Researcher: The target is a putative ATP-dependent zinc protease domain-containing protein from Bacteriovoracaceae.

Target sequence: MNQSYILAKEIREHRIDVKETKQDCEFVGWREEVSLPDFKLKNLKAKIDTGAKTSALHADNIEIVSVKGKKFVKFTFTSESGEHHTIKSPFIVERSIRSSNGDKTIRPVVKTEIKMGKHCFDIEVTLINRGMMGFKMLIGREALIGRFLINPAKHNLLKPKKES

Starting minibinder sequence: RDRVDELIDVVVEFLLRNREVTVEELRRRQAELIRELRENGFVVLAALPGEDGGLQLAVALDDKPSREVEAQILIYEEDGRLTAVINRRRQ

Predicted complex (target, then binder):
């Protein structure tokens, strides 16, 4: 009955979709420390942001280049400690993304592995120069749905709790 | 019989009543959804705005002393459609 009811709603022309996830969902807080192993980025402070569909990473010197007919995105990331990382990642697509102030920007998209606690999985990440942002990474709902529940009263729930 | 099925029913009814409004207006009407959830025995533990005009609710499936988050309702606009996703904690 539940599945039939949901399916009927999804097919109807009422502009409404309702979906349920039944996987084990671990908690995350409103911010977490994450890693992007392909980019060699560790202990990256990320805001959990269900308002954004696609995750975002602050990047400088964003350039799309071609190598042997294949497109890549070159960019730099500067950690909070001032360490510079130069990264080249396969280009996926450019996407028109609306910012919180209503402006649309065209941003390159890359695909990379993210490590969030014990979970490792691939995400799409838009690259944008956000200037002096409080968080250089945002984790969007595509990465969260089906994987995590958000507890907005807490933070860094995925960090190991024990000291050995 | 499943509390999450009942949660879905409340959300579906809310979306059907509000199918013609923008997601931004829907967020302004979140008090209506919260009231209906409470009337059906759910506890709304937190409500967060979405940057794209959607809303996020964290709920407990019944009124128990721990009041742990047991399910999450995300409502947003995608491809011209109002979409709700219900995430549940597996027991």
């Amino acid at each position: 009955m539940n599945q039939s009811y949901i399916l009927a709603k999804e097919i109807r022309e009422h502009r409404i979709d309702v979906k349920e996830t039944k996987q084990d969902c671990e908690f995350v807080g409103w911010r977490e420390e994450v890693s992007l192993p392909d980019f060699k980025l560790k202990n990256l402070k990320a805001k959990i942001d269900t308002g954004a569909k696609t995750s975002a990473l602050h990047a400088d010197n964003i350039e799309i280049v071609s190598v042997k007919g294949k497109k890549f995105v070159k960019f730099t990331f500067t950690s909070e400690s001032g360490e510079h990382h130069t990264i080249k990642s396969p280009f996926i697509v450019e996407r028109s993304i609306r910012s919180s102030n209503g402006d649309k920007t065209i941003r390159p998209v890359v695909k990379t592995e993210i490590k969030m606690g014990k979970h490792c999985f691939d995400i799409e990440v838009t690259l944008i120069n956000r200037g002096m942002m409080g968080f250089k990474m945002l984790i969007g709902r595509e990465a969260l749905i089906g994987r995590f529940l958000i507890n907005p009263a807490k933070h860094n729930l995925l960090k190991p709790k024990k000291e050995s | 019989r499943d509390r999450v099925d009942e949660l879905i029913d409340v959300v579906v009814e809310f979306l059907l009543r509000n199918r013609e409004v923008t997601v931004e207006e829907l967020r302004r009407r979140q008090a209506e959804l919260i009231r209906e959830l409470r009337e059906n025995g759910f506890v709304v533990l937190a409500a967060l705005p979405g940057e794209d005009g959607g809303l996020q609710l964290a709920v407990a499936l019944d009124d128990k002393p721990s009041r742990e988050v047991e399910a999450q309702i995300l409502i947003y606009e995608e491809d011209g459609r109002l979409t709700a996703v219900i995430n549940r904690r597996r027991q």

Modeller: All structures and binding outcomes here are computed predictions, not measurements.

Researcher: Do the binder substitutions Leu48Thr, Tyr76Phe and Arg89Lys hurt binding?

Modeller: No, they are predicted to help, and they carry forward. Phe76 keeps tyrosine's packing against target Arg141 and Ile145, so the hydroxyl seems dispensable. Thr48 eases away from target Pro152, and Lys89 from target Phe27 and Leu149. These weaker contacts don't explain the gain.

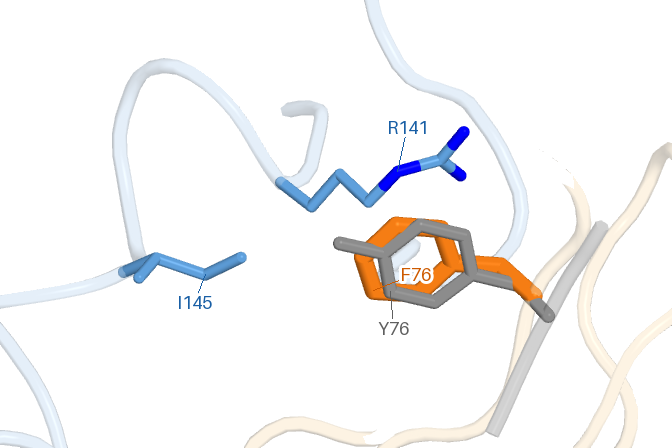
Tyr76Phe beside target Arg141 and Ile145, with the old side chain gray, the new one orange and target residues blue. In every panel, a dashed line is a polar contact in that particular model; some don't hold up in repeat predictions, and the text doesn't count them.

Researcher: Against the best design so far, are Val12Phe, Glu70Ala and Leu82Tyr a gain, a loss or neutral?

Modeller: A large predicted loss, with no reliable placement of the binder. Val12 rests on target Val18, Leu82 pairs its backbone with target Arg15 and Asp17, and Glu70 has no steady partner. Phenylalanine might crowd the valine's site, but this round can't isolate that.

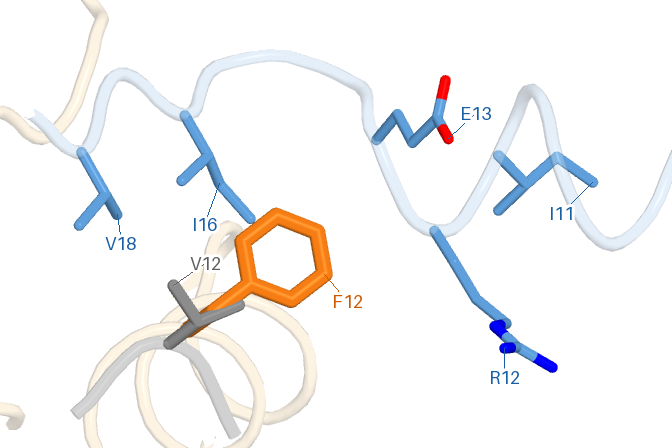
Val12Phe near target Ile16 and Val18.

Researcher: Should Glu70Gln, Phe76Tyr and Lys89Phe go forward?

Modeller: No, they seem to undermine predicted binding, and the complex becomes uncertain. Phe76Tyr restores the starting residue beside target Arg141 and Ile145, while Lys89Phe puts a ring where lysine only grazes target Phe27 and Leu149. The cause is unresolved.

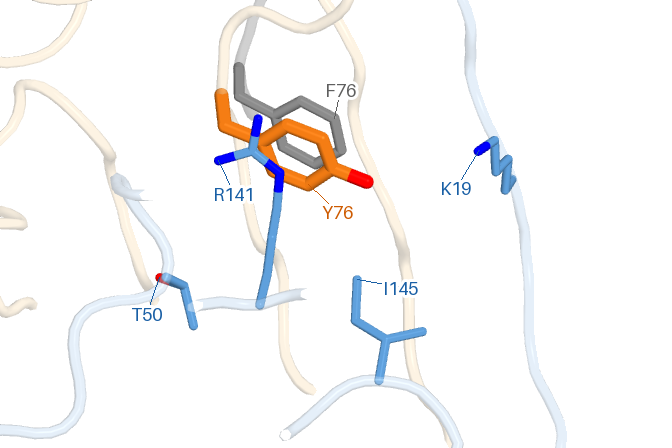
Phe76Tyr with target Arg141 and Ile145.

Researcher: Is the variant with Val69Gln, Ala84Glu and Lys89Phe a downgrade?

Modeller: Yes, a large predicted downgrade, without a dependable pose. Val69 normally touches target Phe27. Ala84, on the binder's fourth strand, pairs with the backbone of target Asp17 and Lys19 and sits against Val18. A longer, charged glutamate may fit poorly there.

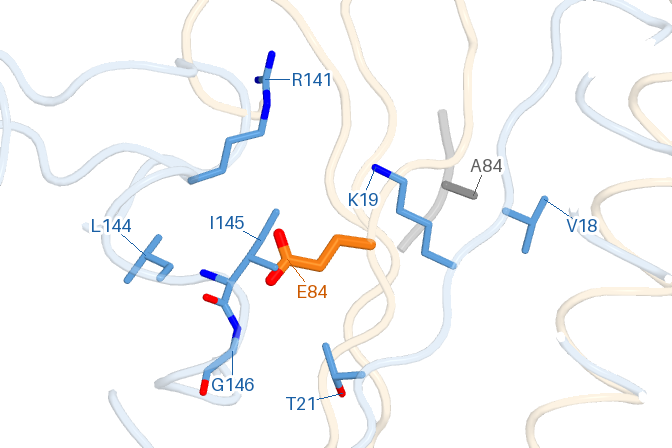
Ala84Glu, laid onto the earlier design's pose, near target Val18, Lys19 and Ile145.

Researcher: Do Glu51Pro, Asp52Gly and Val69Tyr hurt binding?

Modeller: Yes, predicted binding suffers, and the new contacts are uncertain. Glu51 makes a backbone hydrogen bond to target Asp49, Asp52 lies against target Gly51, and Val69 meets target Phe27. Proline restricts a backbone and glycine loosens it, so the pair may reshape their loop.

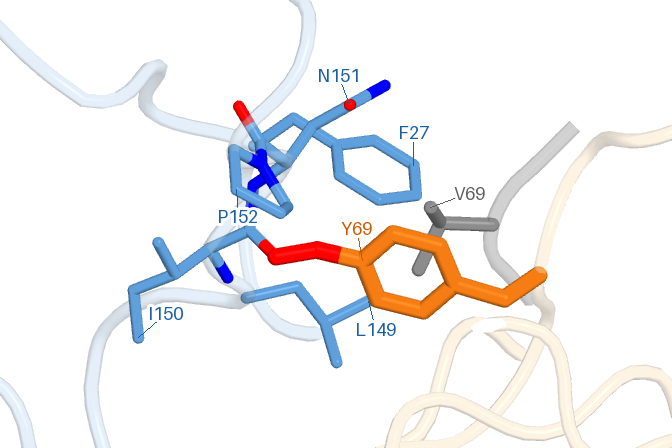
Val69Tyr near target Phe27 and Leu149.

Researcher: How would you label Gly54Ser, Ala58Leu and Leu82Tyr: gain, loss or neutral?

Modeller: A predicted gain, and all three are kept. Ser54 adds light contact with target Thr50, Gly51 and Arg141, and Leu58 offers target Pro152 a larger hydrophobic group. Tyr82 preserves the backbone pairing, so it is unlikely to explain the second round's loss alone.

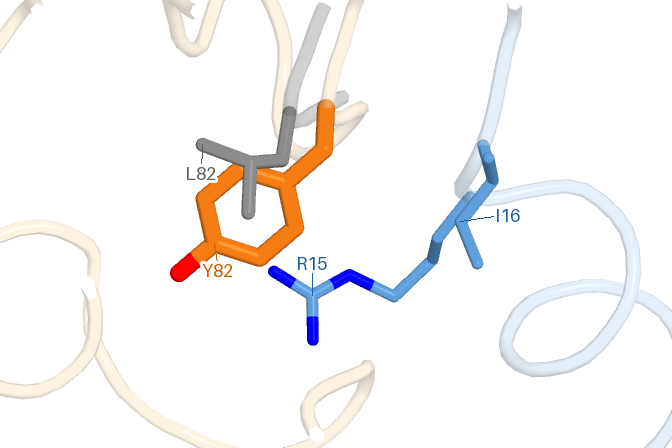
Leu82Tyr beside target Arg15 and Ile16.

Researcher: Should Ala84Asn, Ile86Ser and Arg90Ser be adopted?

Modeller: No, expected binding falls sharply, and no trustworthy pose emerges. Ala84 and Ile86 pair with the target backbone from Asp17 to Thr21, and Arg90 forms a salt bridge with target Glu20. Serine can't supply that charge, and it favors strands less than isoleucine does, which may weaken the pairing.

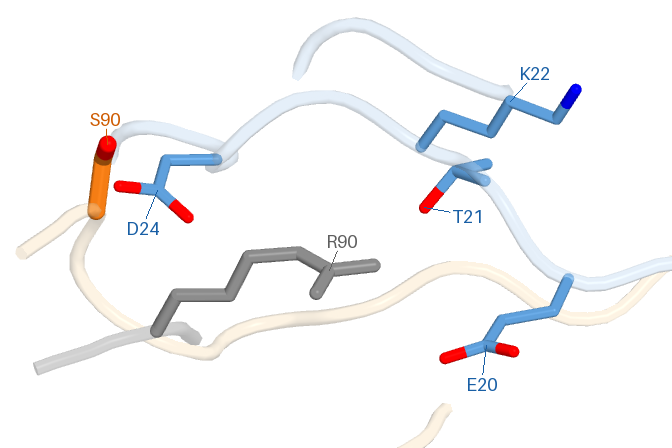
Arg90Ser, laid onto the earlier design's pose, near target Glu20 and Asp24.

Researcher: Would Ile8Tyr, Leu74Lys and Glu78Leu be a step down from the best design so far?

Modeller: Yes, a large one in the prediction, which leaves the binder's position unsettled. Ile8 lies against target Glu20, Leu74 against target Thr50, Arg141 and Ile145, and Glu78 bridges to target Lys53 and Arg141. Adding lysine and removing glutamate near those positive charges is plausibly unfavorable.

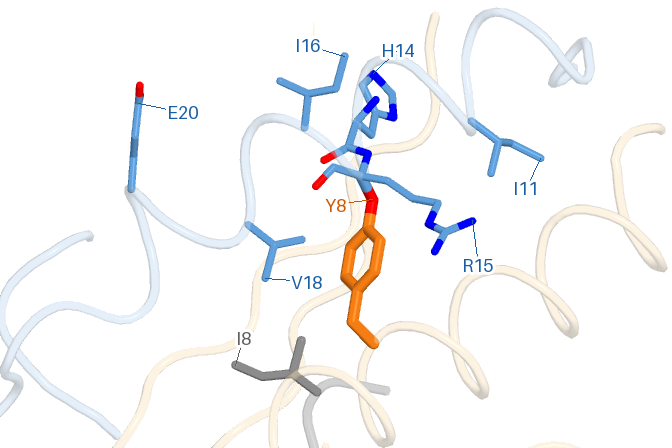
Ile8Tyr near target Val18 and Glu20.

Researcher: Do Val12His, Arg19Val and Gln56Thr harm binding?

Modeller: No, they greatly improve predicted binding and carry forward. His12 reaches target Ile16 as well as Val18. Val19 keeps its backbone bond to target Arg15 and adds packing against Arg12 and Arg15, perhaps because it lacks arginine's repelling charge. Thr56 hydrogen-bonds to target Thr50, which glutamine only brushes. Their separate contributions are unknown.

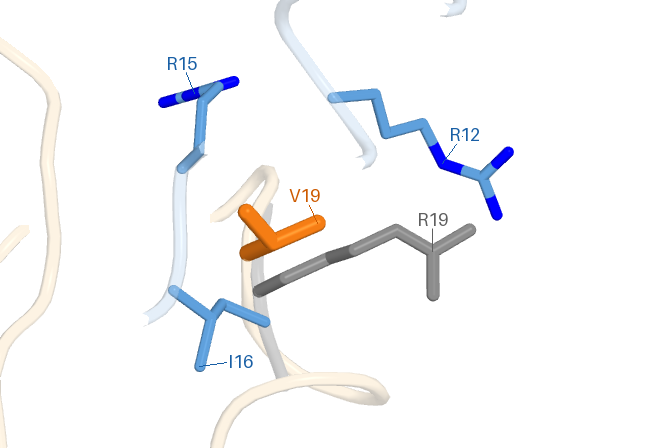
Arg19Val with target Arg12, Arg15 and Ile16.

Researcher: Gain, loss or neutral for Ile8Arg, Leu61Phe and Arg88Val?

Modeller: A large computed loss. Val88 gives up arginine's salt bridge to target Glu20 and backbone pairing with target Cys25. Arg8 forms its own bridge to that glutamate, apparently without compensating. Binder position 61 has no steady target contact either way.

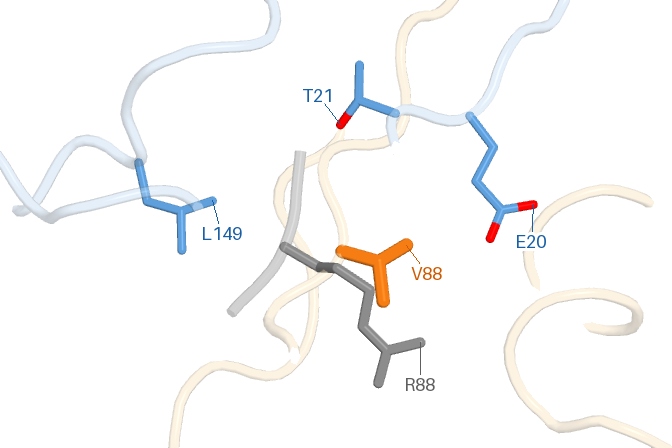
Arg88Val near target Glu20, Thr21 and Leu149.

Researcher: Should Glu70Ala, Leu74Phe and Thr83Ile go into the design?

Modeller: Yes, they seem to boost predicted binding, and they stay. Where Leu74 meets only target Thr50, Phe74 spreads across target Arg141, Leu144, Ile145 and Ile150, a mostly hydrophobic patch suited to a ring. Binder Leu58 shifts from target Pro152 to Phe27 and Leu149. Ala70 and Ile83 remain peripheral, though their share isn't isolated.

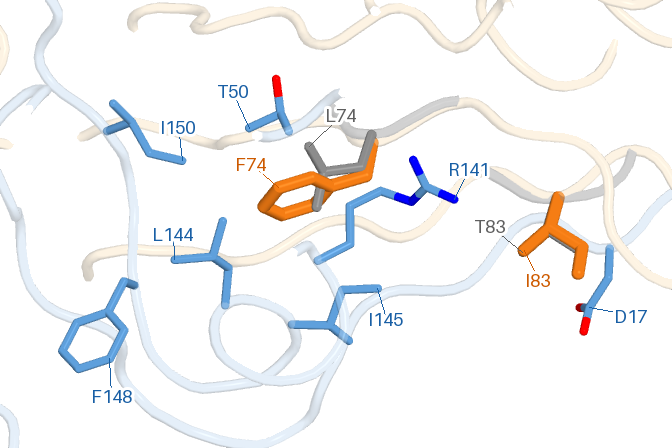
Leu74Phe and Thr83Ile with target Asp17, Leu144, Ile145 and Ile150.

Researcher: Do Leu58Met, Ala71Pro and Ile83Met amount to a downgrade?

Modeller: Yes, a predicted downgrade. Met83 sits closer to target Asp17, but Met58 loses leucine's packing against target Phe27 and Leu149. Pro71 drops a faint contact with that leucine and, lacking a backbone amide hydrogen, may disturb the binder's third strand.

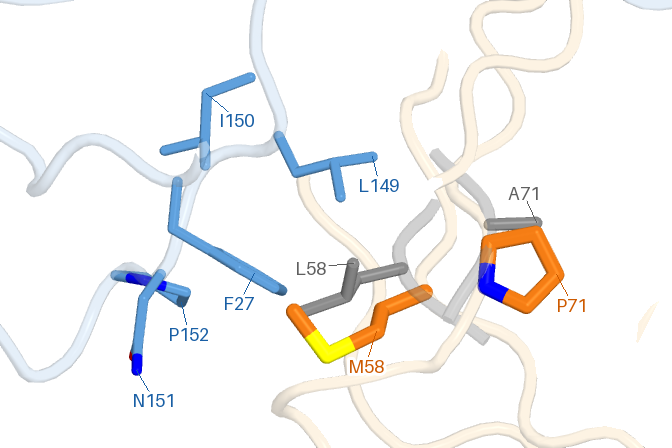
Leu58Met and Ala71Pro near target Phe27, Leu149 and Pro152.

Researcher: Does reverting with His12Val, Phe74Leu and Tyr82Leu hurt?

Modeller: Yes, modelled binding weakens. Val12 still meets target Val18, and Leu82 keeps its backbone pairing. Leu74 holds target Arg141 and Ile145 but loses Leu144 and Ile150, consistent with the ring covering that patch better.

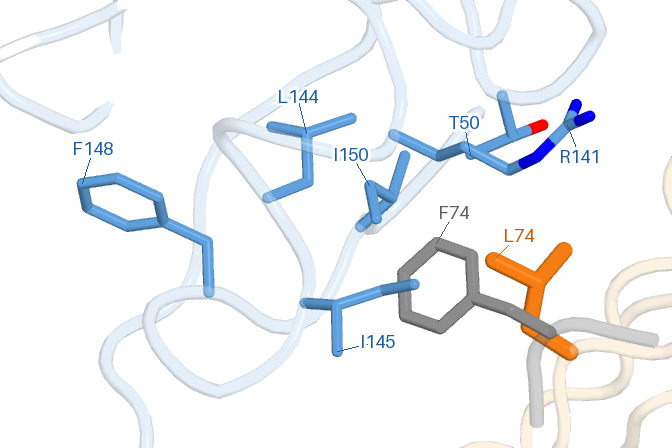
Phe74Leu with target Arg141, Leu144, Ile145 and Ile150.

Researcher: Which label fits Ile8Met, Leu16Tyr and Val19Thr: gain, loss or neutral?

Modeller: Neutral in the prediction, so the best design so far stands. Met8 keeps target Val18 and adds Lys19, while Tyr16 matches leucine's contacts with target Arg12, Glu13 and Ile16. Thr19 keeps target Ile16 but loses Arg12 and Arg15. These changes may offset one another.

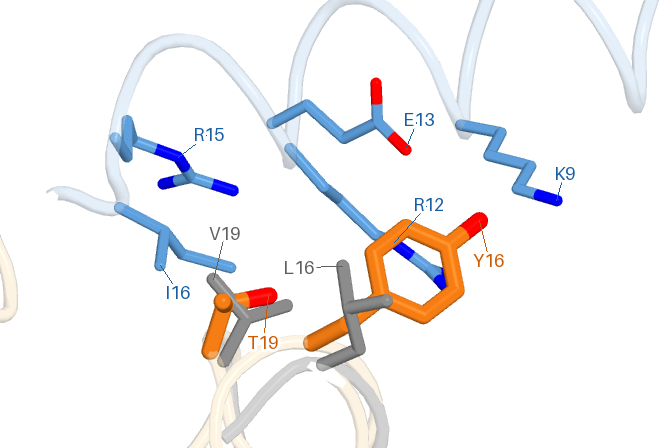
Leu16Tyr and Val19Thr near target Arg12, Glu13, Arg15 and Ile16.

Researcher: Should Leu15Phe, Thr56Val and Phe74Asn be taken forward?

Modeller: No, they seem to undermine predicted binding badly. Phe15 meets target Ile16 as leucine does, but Val56 lacks the hydroxyl that bonds to target Thr50. Small, polar Asn74 retains only target Ile145 from the ring's patch. Either loss could matter.

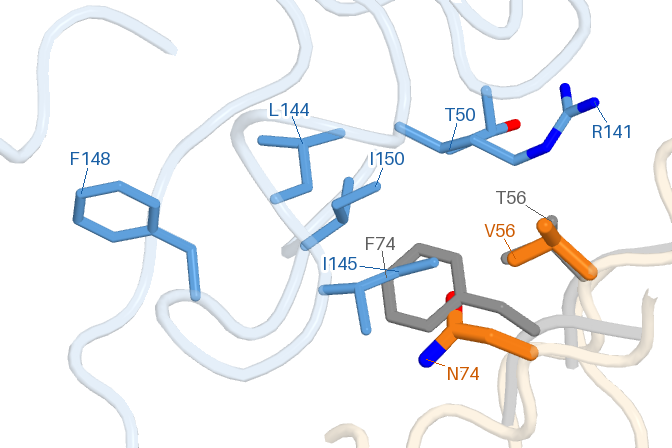
Phe74Asn and Thr56Val with target Thr50, Leu144, Ile145 and Ile150.

Researcher: Should Glu20Gln, Glu51Gln and Arg88Val in the binder count as a downgrade?

Modeller: Yes, a large predicted one. Both glutamates only skim the target, as do the glutamines. Val88 again loses the backbone bond to target Cys25, perhaps because its branched side chain shifts the strand's end. That makes it the likeliest cause, though it never appears alone.

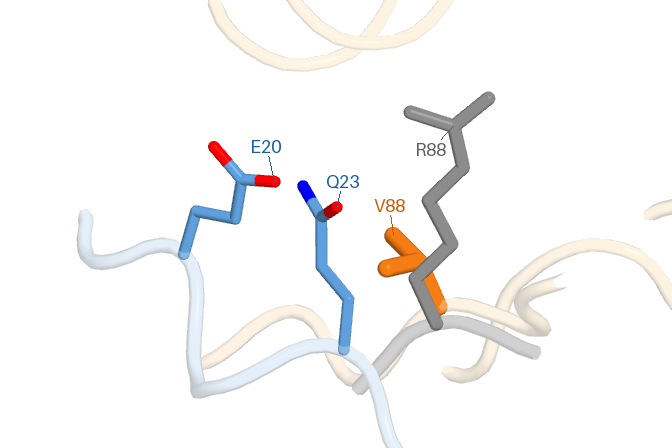
Arg88Val near target Glu20 and Gln23.

Researcher: Do Arg67His, Gln72Leu and Lys89Gln hurt binding?

Modeller: No, predicted binding is essentially unchanged, and they aren't kept. His67 loses a glancing contact with target Phe27. Leu72 still lies against target Leu149 and Ile150, without glutamine's hydrogen bond. Gln89 covers target Phe27 and Leu149 as lysine does, so charge seems unnecessary there.

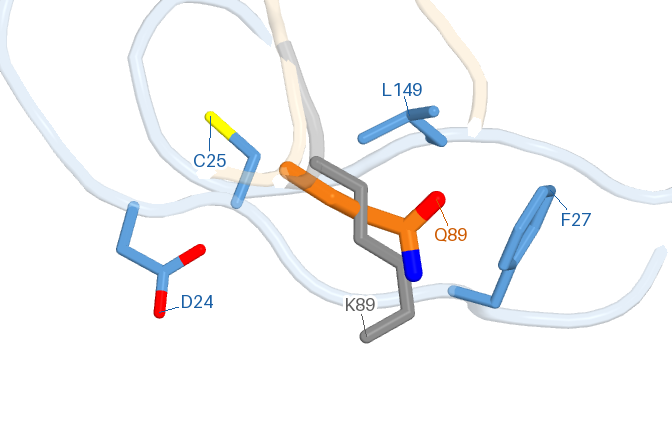
Lys89Gln beside target Phe27 and Leu149.

Researcher: Which design is best overall?

Modeller: The one from round eleven, predicted to bind far better than the start. It carries Val12His, Arg19Val, Leu48Thr, Gly54Ser, Gln56Thr, Ala58Leu, Glu70Ala, Leu74Phe, Tyr76Phe, Leu82Tyr, Thr83Ile and Arg89Lys.

Its sequence: RDRVDELIDVVHEFLLRNVEVTVEELRRRQAELIRELRENGFVVLAATPGEDGSLTLLVALDDKPSREVAAQIFIFEEDGRYIAVINRKRQ

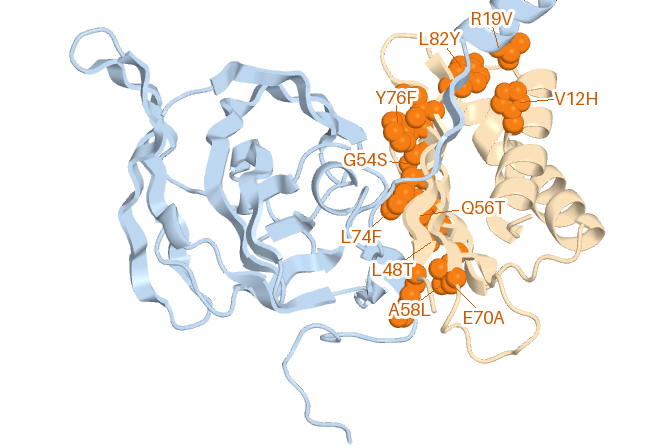
The final complex, with the target pale blue, the binder pale orange and side chains that differ from the start as orange spheres.

Researcher: What does this target want from a binder?

Modeller: The predictions favor a strand that pairs with the target backbone between Arg15 and Cys25, through binder positions 82, 84, 86 and 88. Because substitutions come in groups, side-chain preferences are inferences: leucine or tyrosine at 82, small alanine at 84, strand-forming isoleucine at 86 and arginine at 88.

Around that strand, they favor hydrophobic cover, with binder Phe74 and Phe76 over the patch around target Ile145, and Leu58 against target Phe27 and Leu149. The binder's first helix, including His12, covers target Ile16 and Val18, followed by uncharged Val19 beside the target's arginines. Polar partners complete the fit: the hydroxyls of binder Ser54 and Thr56 for target Thr50, Asp52 and Glu78 for target Arg141 and Lys53, and Arg90 for target Glu20.

The predictions disfavor combinations with larger polar residues at binder position 84, lysine or asparagine at 74, valine at 88 or proline at 71, and those that strip the charge from 78 or 90.